Interviewer: A phenylalanine stands out from a strand of our target, a winged helix-turn-helix transcriptional regulator from a Methanomicrobia archaeon.

The target's sequence is: MKLSPRESELLEDANIFEHPVRCQIVELLAEQPMHINALSRALGEERGLVGYHLSTLQEHGFVTSKYKIFFLLEQRGIALRLYTVTDKVAAAKAKSG

The starting design, a 74-residue minibinder, is: GIEEIFTFLKENYPEILKQGKKEGVNPPKESQITDKLVKQLMQDAKDDGPDQVKTLEDLKQYIMVLFIFHFSSQ

Computed backbone of the complex, before any changes:
Amino acid sequence: MKLSPRESELLEDANIFEHPVRCQIVELLAEQPMHINALSRALGEERGLVGYHLSTLQEHGFVTSKYKIFFLLEQRGIALRLYTVTDKVAAAKAKSG
Amino acid sequence: GIEEIFTFLKENYPEILKQGKKEGVNPPKESQITDKLVKQLMQDAKDDGPDQVKTLEDLKQYIMVLFIFHFSSQ
């Protein structure tokens, strides 16, 4: 039995979202950008485990991260690594409906 | 210390709300500036930004940014 490349990709994407922690990460990030320790607190999970799942989500294109520099109160720049969902999450939700 | 960070966050709460609106996020309520939260944010700064934080003023600025992006379940 052979799966097409498209069918194989859809099964991988479904498998990625079946893990409860990864699903929760995506739900949280859909509301706002978040720093990893905020995710860890919201989920009640260790930072290392959350980081592992973030790496998986990034590899599959569901999540990205950027260092963003803030110049608050005209002070020197402060860099914070923020995670966000990509358009792939919205596309996946539309197809599942 | 912690007291200085409490004072800093409370004094600058209007700017925290303004920046949160700019970023599309909801910072915690001012009443949520507690000893527990400040300690958590100080730990976050240690975990992610040791190279950025050399002075108390650096720490205040970093914690202000972390506070803006602190997720509240409320």

How does it meet that residue?

Designer: That is the target's F70, which forms a hydrophobic patch with L72, I78 and L80. The binder lays its third helix across the patch and its first along the edge, while its second faces the target's polar H35, N37, R41 and R47. All structures and binding outcomes here are computer predictions, with nothing measured. Each variant is compared with the reference, the best design so far.

Interviewer: What does E23Q/Y62E do?

Designer: It is expected to reduce affinity. In the reference, E23 on helix 1 forms a salt bridge with target K68 and rests against F70, while Y62 on helix 3 touches target I78. The variant cannot be placed reliably. Removing a charge pair or putting a charge beside a hydrophobic residue could each be responsible.

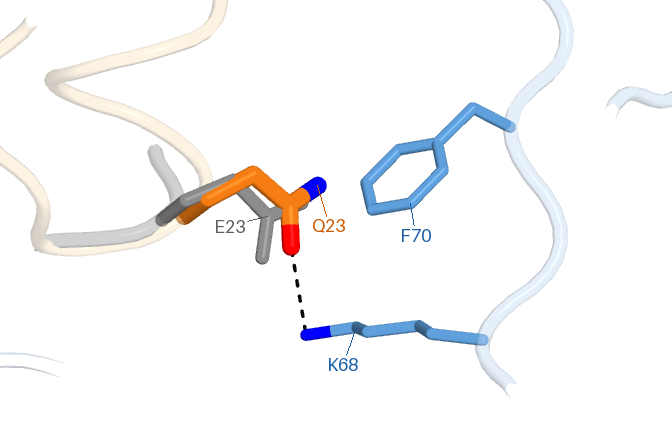
E23Q near target K68 and F70, with the old side chain gray, the new one orange and target residues blue. Here and below, any dashes link polar atoms that lie close in one sampled model; the text counts only contacts that most of the models share.

Interviewer: And D48E, on helix 2?

Designer: This should enhance predicted affinity, and it becomes the reference. Aspartate hydrogen-bonds to target H35 and pairs with R47. Glutamate gives up that salt bridge but keeps H35, lies against target I36 and N37, and hydrogen-bonds to the N37 backbone. The extra methylene seems to supply useful reach with the same charge.

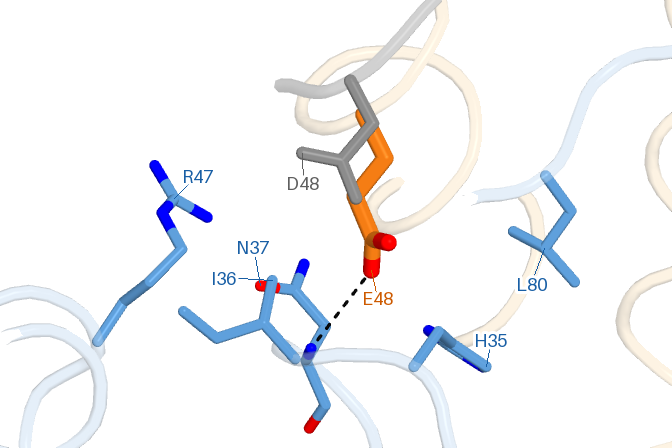
D48E with target H35, I36, N37 and R47.

Interviewer: How does Q19D/D44L fare?

Designer: It is expected to reduce affinity sharply, and no dependable binding arrangement emerges. Binder Q19 normally touches target L72, and D44 hydrogen-bonds to target N37 and pairs with R41. Leucine can make neither polar interaction, and aspartate is a poor neighbour for a leucine, so either edit may contribute.

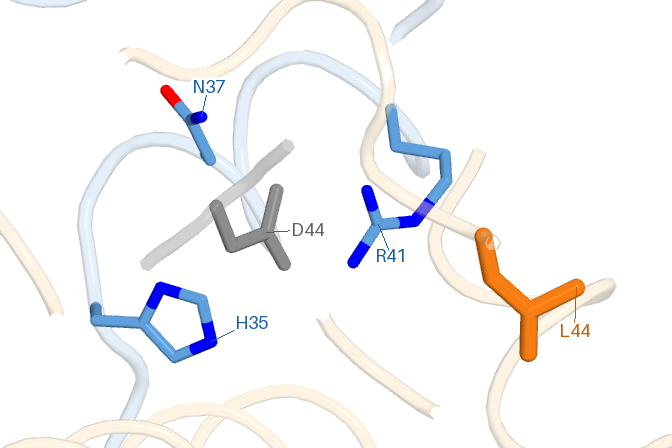
D44L near target H35, N37 and R41, with the variant laid onto the earlier design's pose.

Interviewer: What about E23L?

Designer: A large reduction in affinity is expected. Leucine still leans on target F70 but cannot form the salt bridge with K68, and binder E48 also loses its hold on target H35. That suggests hydrophobic contact at position 23 does not substitute for the charge pair.

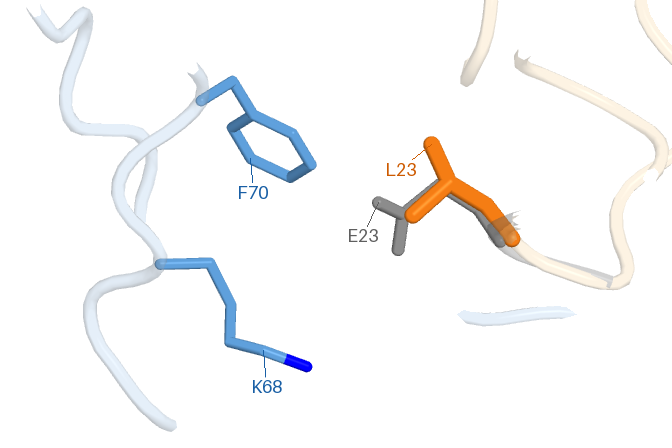
E23L beside target K68 and F70.

Interviewer: What happens with F71L, in the loop after helix 3?

Designer: It is expected to reduce affinity greatly. The phenylalanine spans target L28, Q32 and M34, whereas the smaller leucine only grazes A42. Binder E48 also slips off target I36 and N37. In this background, the ring seems to help seat the loop.

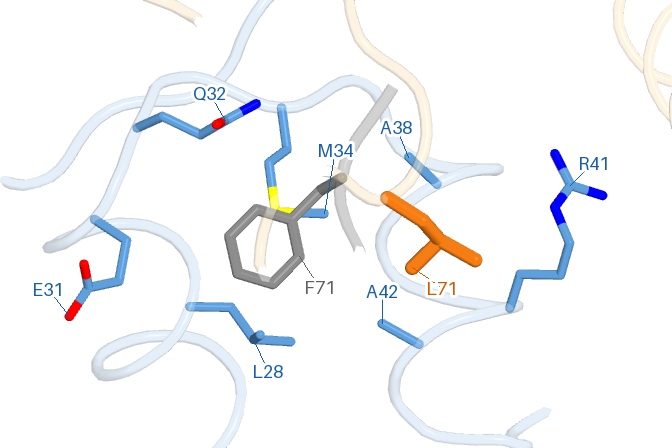
F71L with target L28, Q32, M34 and A42.

Interviewer: And next door in the binder, H70E?

Designer: That is expected to enhance affinity, so the reference now carries D48E/H70E. Histidine merely rests against target R41, while glutamate adds a salt bridge to it and touches A38. Elsewhere, some contacts fade, but binder E48 gains a salt bridge with target R47. Giving the arginine an acidic partner is the likely benefit.

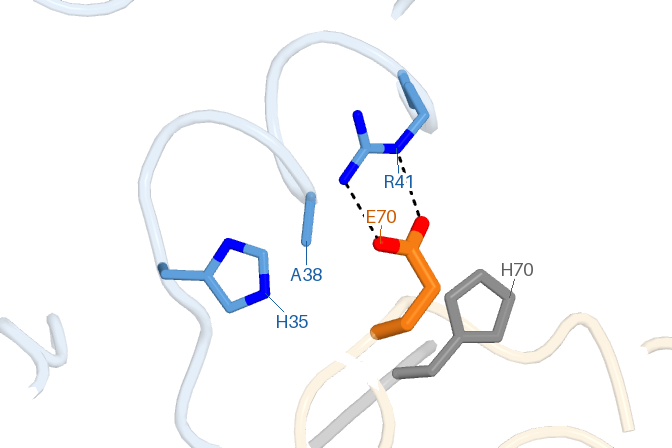
H70E with target H35, A38 and R41.

Interviewer: What comes of E15D/E70K?

Designer: Expected affinity is much reduced, and the variant's position on the target is uncertain. Binder E15 touches target L73 in the reference, and a shorter side chain might miss it. Lysine at binder position 70 would face target R41 with a like charge. That repulsion is plausible, though the pair doesn't isolate it.

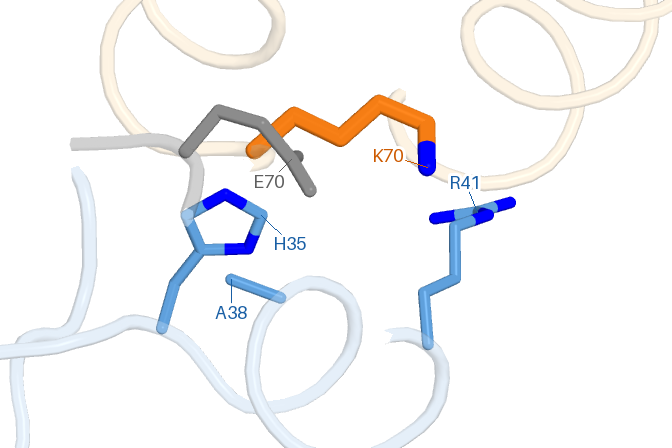
E70K with target H35, A38 and R41.

Interviewer: How about Q40E/V65M?

Designer: The pair is expected to reduce affinity substantially. Binder position 40 goes from touching target R41 to forming a salt bridge with it. But V65 nestles among target F70, L72, I78 and L80, and methionine keeps only F70 and L72. A long, flexible side chain may fit this patch less well than compact valine, outweighing the new charge pair.

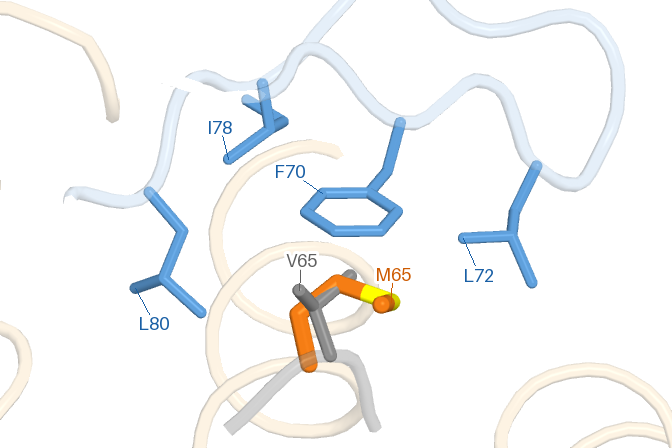
V65M among target F70, L72, I78 and L80.

Interviewer: What do two tryptophans do, in N12W/D44W?

Designer: They are expected to reduce affinity markedly, leaving no trustworthy model of the complex. Binder N12 only brushes target L73, but D44 has its polar bonds to target N37 and R41. Tryptophan removes that acid and adds bulk at both sites, either of which could disturb the fit.

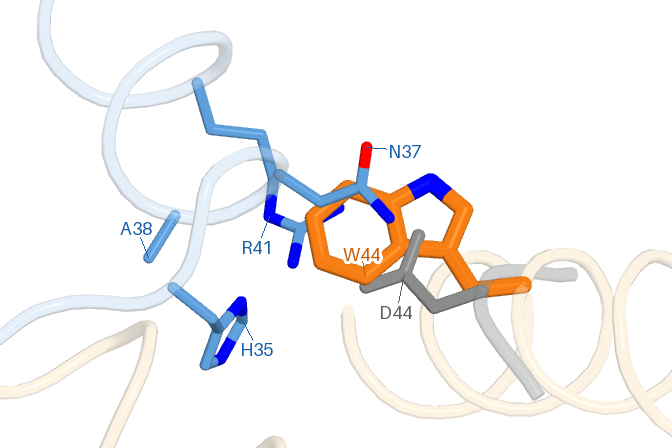
D44W near target H35, N37, A38 and R41, with the variant laid onto the earlier design's pose.

Interviewer: And Q61N, on helix 3?

Designer: Predicted affinity is about unchanged, so the reference stays. Glutamine touches target Q75 and I78, and the shorter asparagine keeps only Q75. Its contact with I78 appears dispensable, perhaps because other binder residues also cover that side chain.

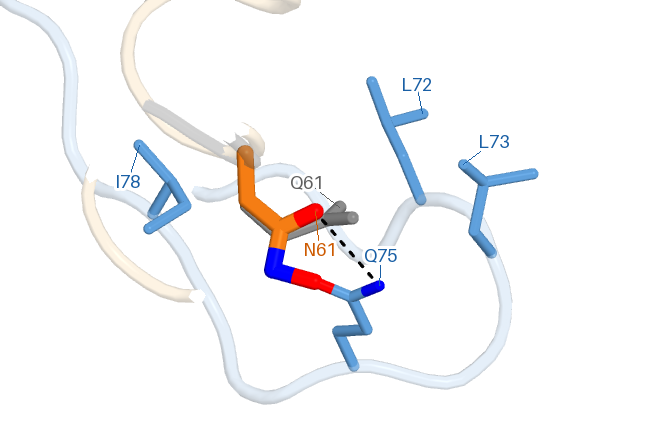
Q61N with target L72, L73, Q75 and I78.

Interviewer: What does E23I give?

Designer: It is expected to reduce affinity. The salt bridge to target K68 disappears, and isoleucine hardly reaches F70. As with leucine, the missing charge is the likely cost, though the contacts don't explain why this loss is milder.

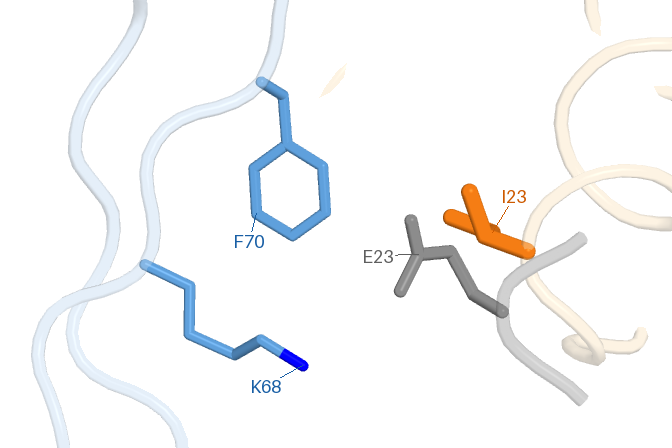
E23I beside target K68 and F70.

Interviewer: And E23K?

Designer: Here a steep reduction in affinity is expected. There is no reliable placement to read contacts from, but replacing the acidic partner of target K68 with another lysine would plausibly turn attraction into repulsion.

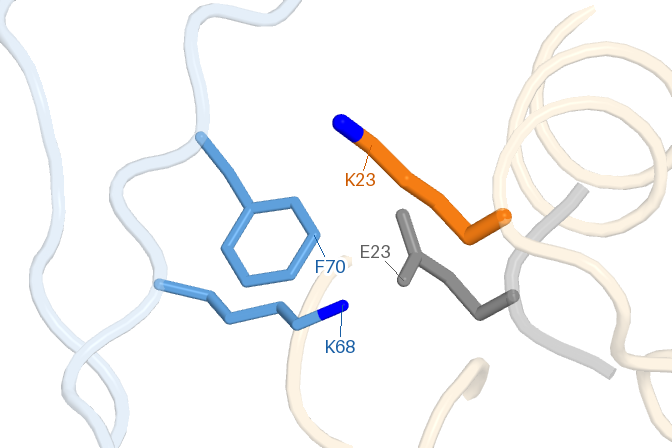
E23K beside target K68 and F70.

Interviewer: What about a small side chain there, E23A?

Designer: That too is expected to reduce affinity strongly. Alanine holds neither target K68 nor F70, and new contacts between binder E70 and target N37 evidently don't compensate. Since small, hydrophobic and positive replacements all fall short, the glutamate's charge pair looks important.

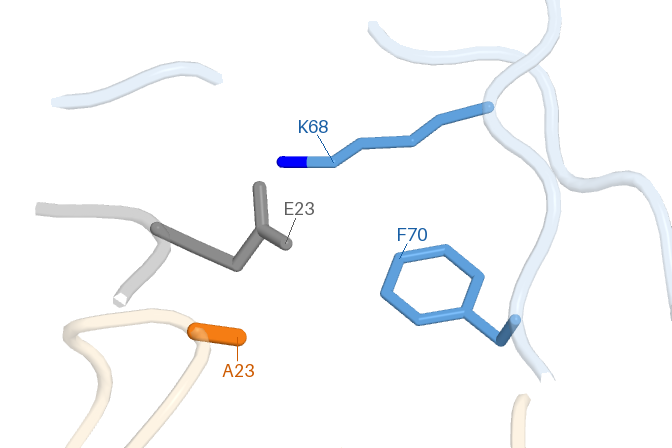
E23A beside target K68 and F70.

Interviewer: How does Q40R/L66E compare?

Designer: Reduced affinity is expected. Binder position 40 still touches target R41, now with a like charge. On helix 3, L66 lies against target H35 and L80; glutamate leaves L80, hydrogen-bonds to H35 and N37, and pairs with R41. Meanwhile binder D44 loses its hydrogen bond to target N37, so the new polar bonds may partly just displace existing ones.

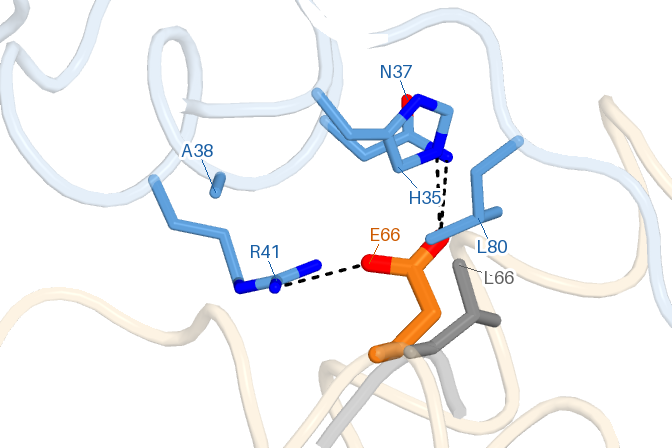
L66E with target H35, N37, R41 and L80.

Interviewer: And Q61L/V65A?

Designer: This is expected to reduce affinity by a wide margin. Leucine at binder position 61 adds target L72 to its neighbours, but alanine at 65 retains only target L80, losing F70, L72 and I78. A gap at the centre of the patch is a reasonable explanation, although the valine edit isn't isolated.

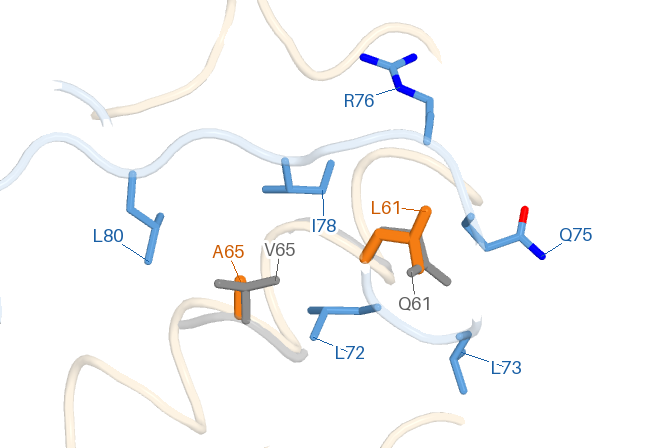
Q61L/V65A with target L72, Q75, I78 and L80, with the old binder laid onto the new pose.

Interviewer: What does Y62L change?

Designer: Expected affinity stays roughly level, and the edit is not kept. Leucine touches target I78 as tyrosine does, while contacts elsewhere come and go. An aliphatic side chain apparently serves about as well for that contact.

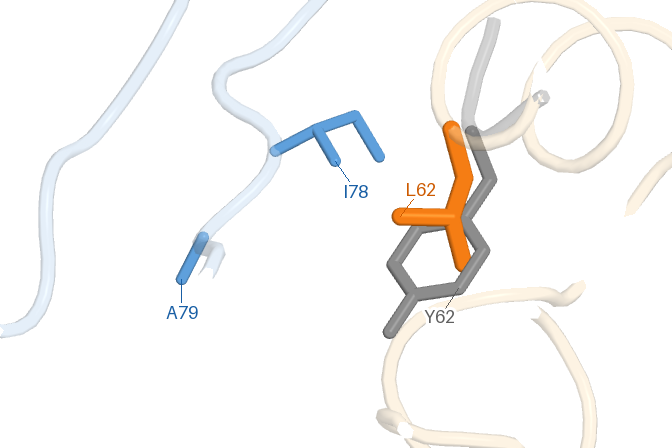
Y62L beside target I78 and A79.

Interviewer: What about Y62F/F71L?

Designer: Together they are expected to enhance affinity, and both join the reference. Phenylalanine at binder position 62 keeps target I78 and adds L80, a nonpolar setting that suits a ring without a hydroxyl. Binder position 71 moves from target L28 and A42 to Q32 and M34, and binder D47 gains a hydrogen bond to target N37. F71L alone greatly reduces predicted affinity in the design without H70E, so its effect seems to depend on its surroundings. Neither edit can take sole credit.

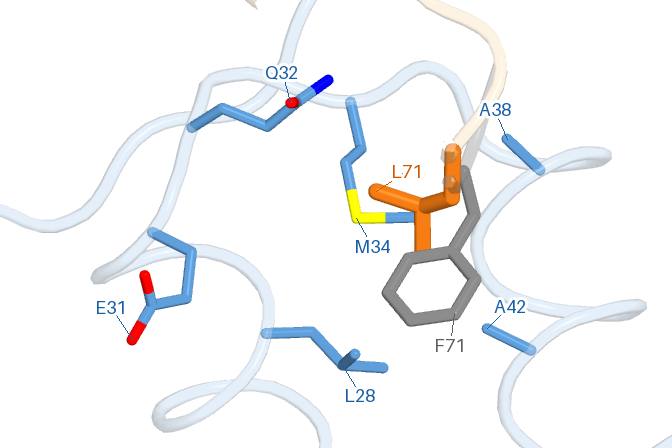
F71L with target L28, Q32, M34 and A42.

Interviewer: How does Q61N behave on this reference?

Designer: No appreciable change in affinity is expected, and glutamine stays. This time asparagine keeps both target Q75 and I78. The position appears to tolerate either amide length.

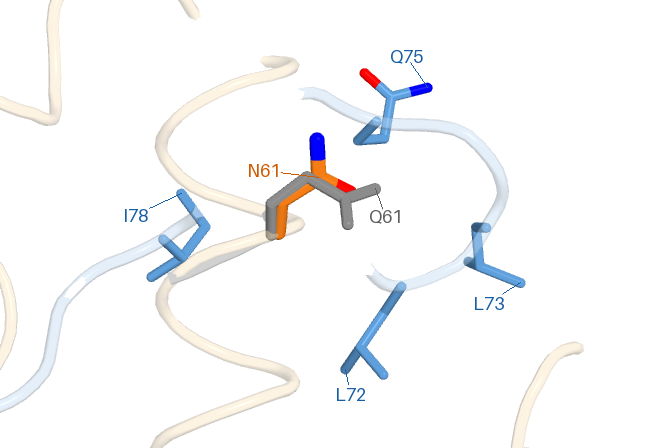
Q61N with target L72, L73, Q75 and I78.

Interviewer: And G20A, in helix 1?

Designer: It is expected to reduce affinity. Neither residue has a lasting contact with the target, so there is no direct explanation. Binder E48 does lose target H35 and I36 while regaining R47, which hints that the added methyl shifts how the helices sit.

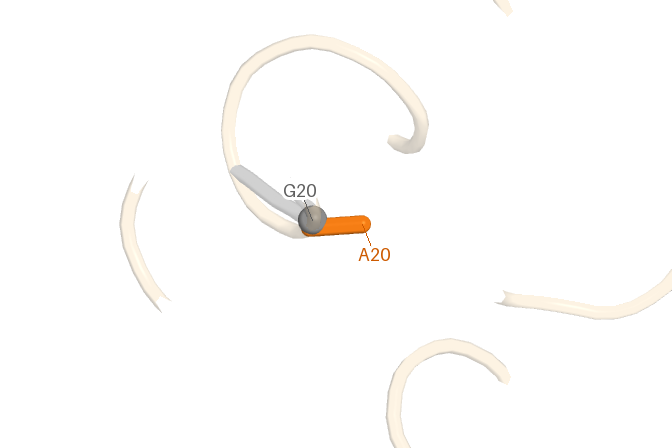
G20A, with no target residue close enough to be drawn.

Interviewer: Which design comes out best overall?

Designer: The one carrying D48E/Y62F/H70E/F71L. It is expected to enhance affinity greatly over the start, and its interface is modelled with confidence.

Its sequence is: GIEEIFTFLKENYPEILKQGKKEGVNPPKESQITDKLVKQLMQDAKDEGPDQVKTLEDLKQFIMVLFIFELSSQ

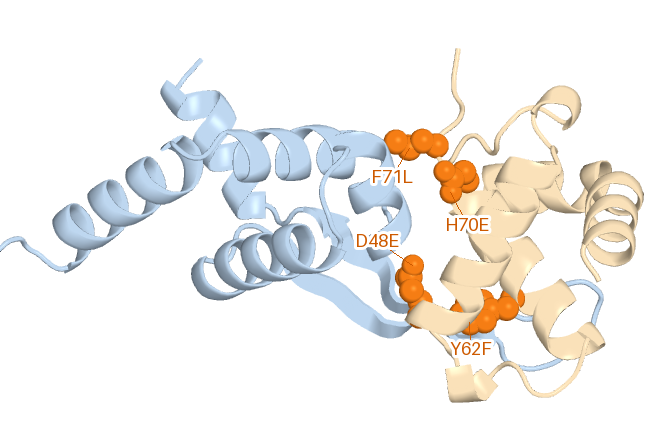
The whole final complex, with the target pale blue, the binder pale orange and side chains that differ from the start as orange spheres.

Interviewer: So what does this target want from a binder?

Designer: The predictions favor a closely fitted hydrophobic centre with acids around it. On the binder's third helix, compact V65 sits among target F70, L72, I78 and L80, supported by nonpolar side chains at binder positions 62, 64, 66 and 69. Phenylalanine at 62 is favored in combination with leucine at 71, while position 61 accepts either glutamine or asparagine.

Around that centre, they favor glutamate at binder position 23 for target K68, aspartate at 44 and glutamate at 70 for target R41, and glutamate at 48 to reach from target H35 to the N37 backbone.

They argue against replacing those acids with hydrophobic or positive residues, enlarging the binder's G20, or resizing V65, though the evidence against changing D44, V65 and E70 comes from paired edits. Extra charge within the hydrophobic face also looks unpromising: a new salt bridge has to be weighed against the packing and hydrogen bonds lost alongside it.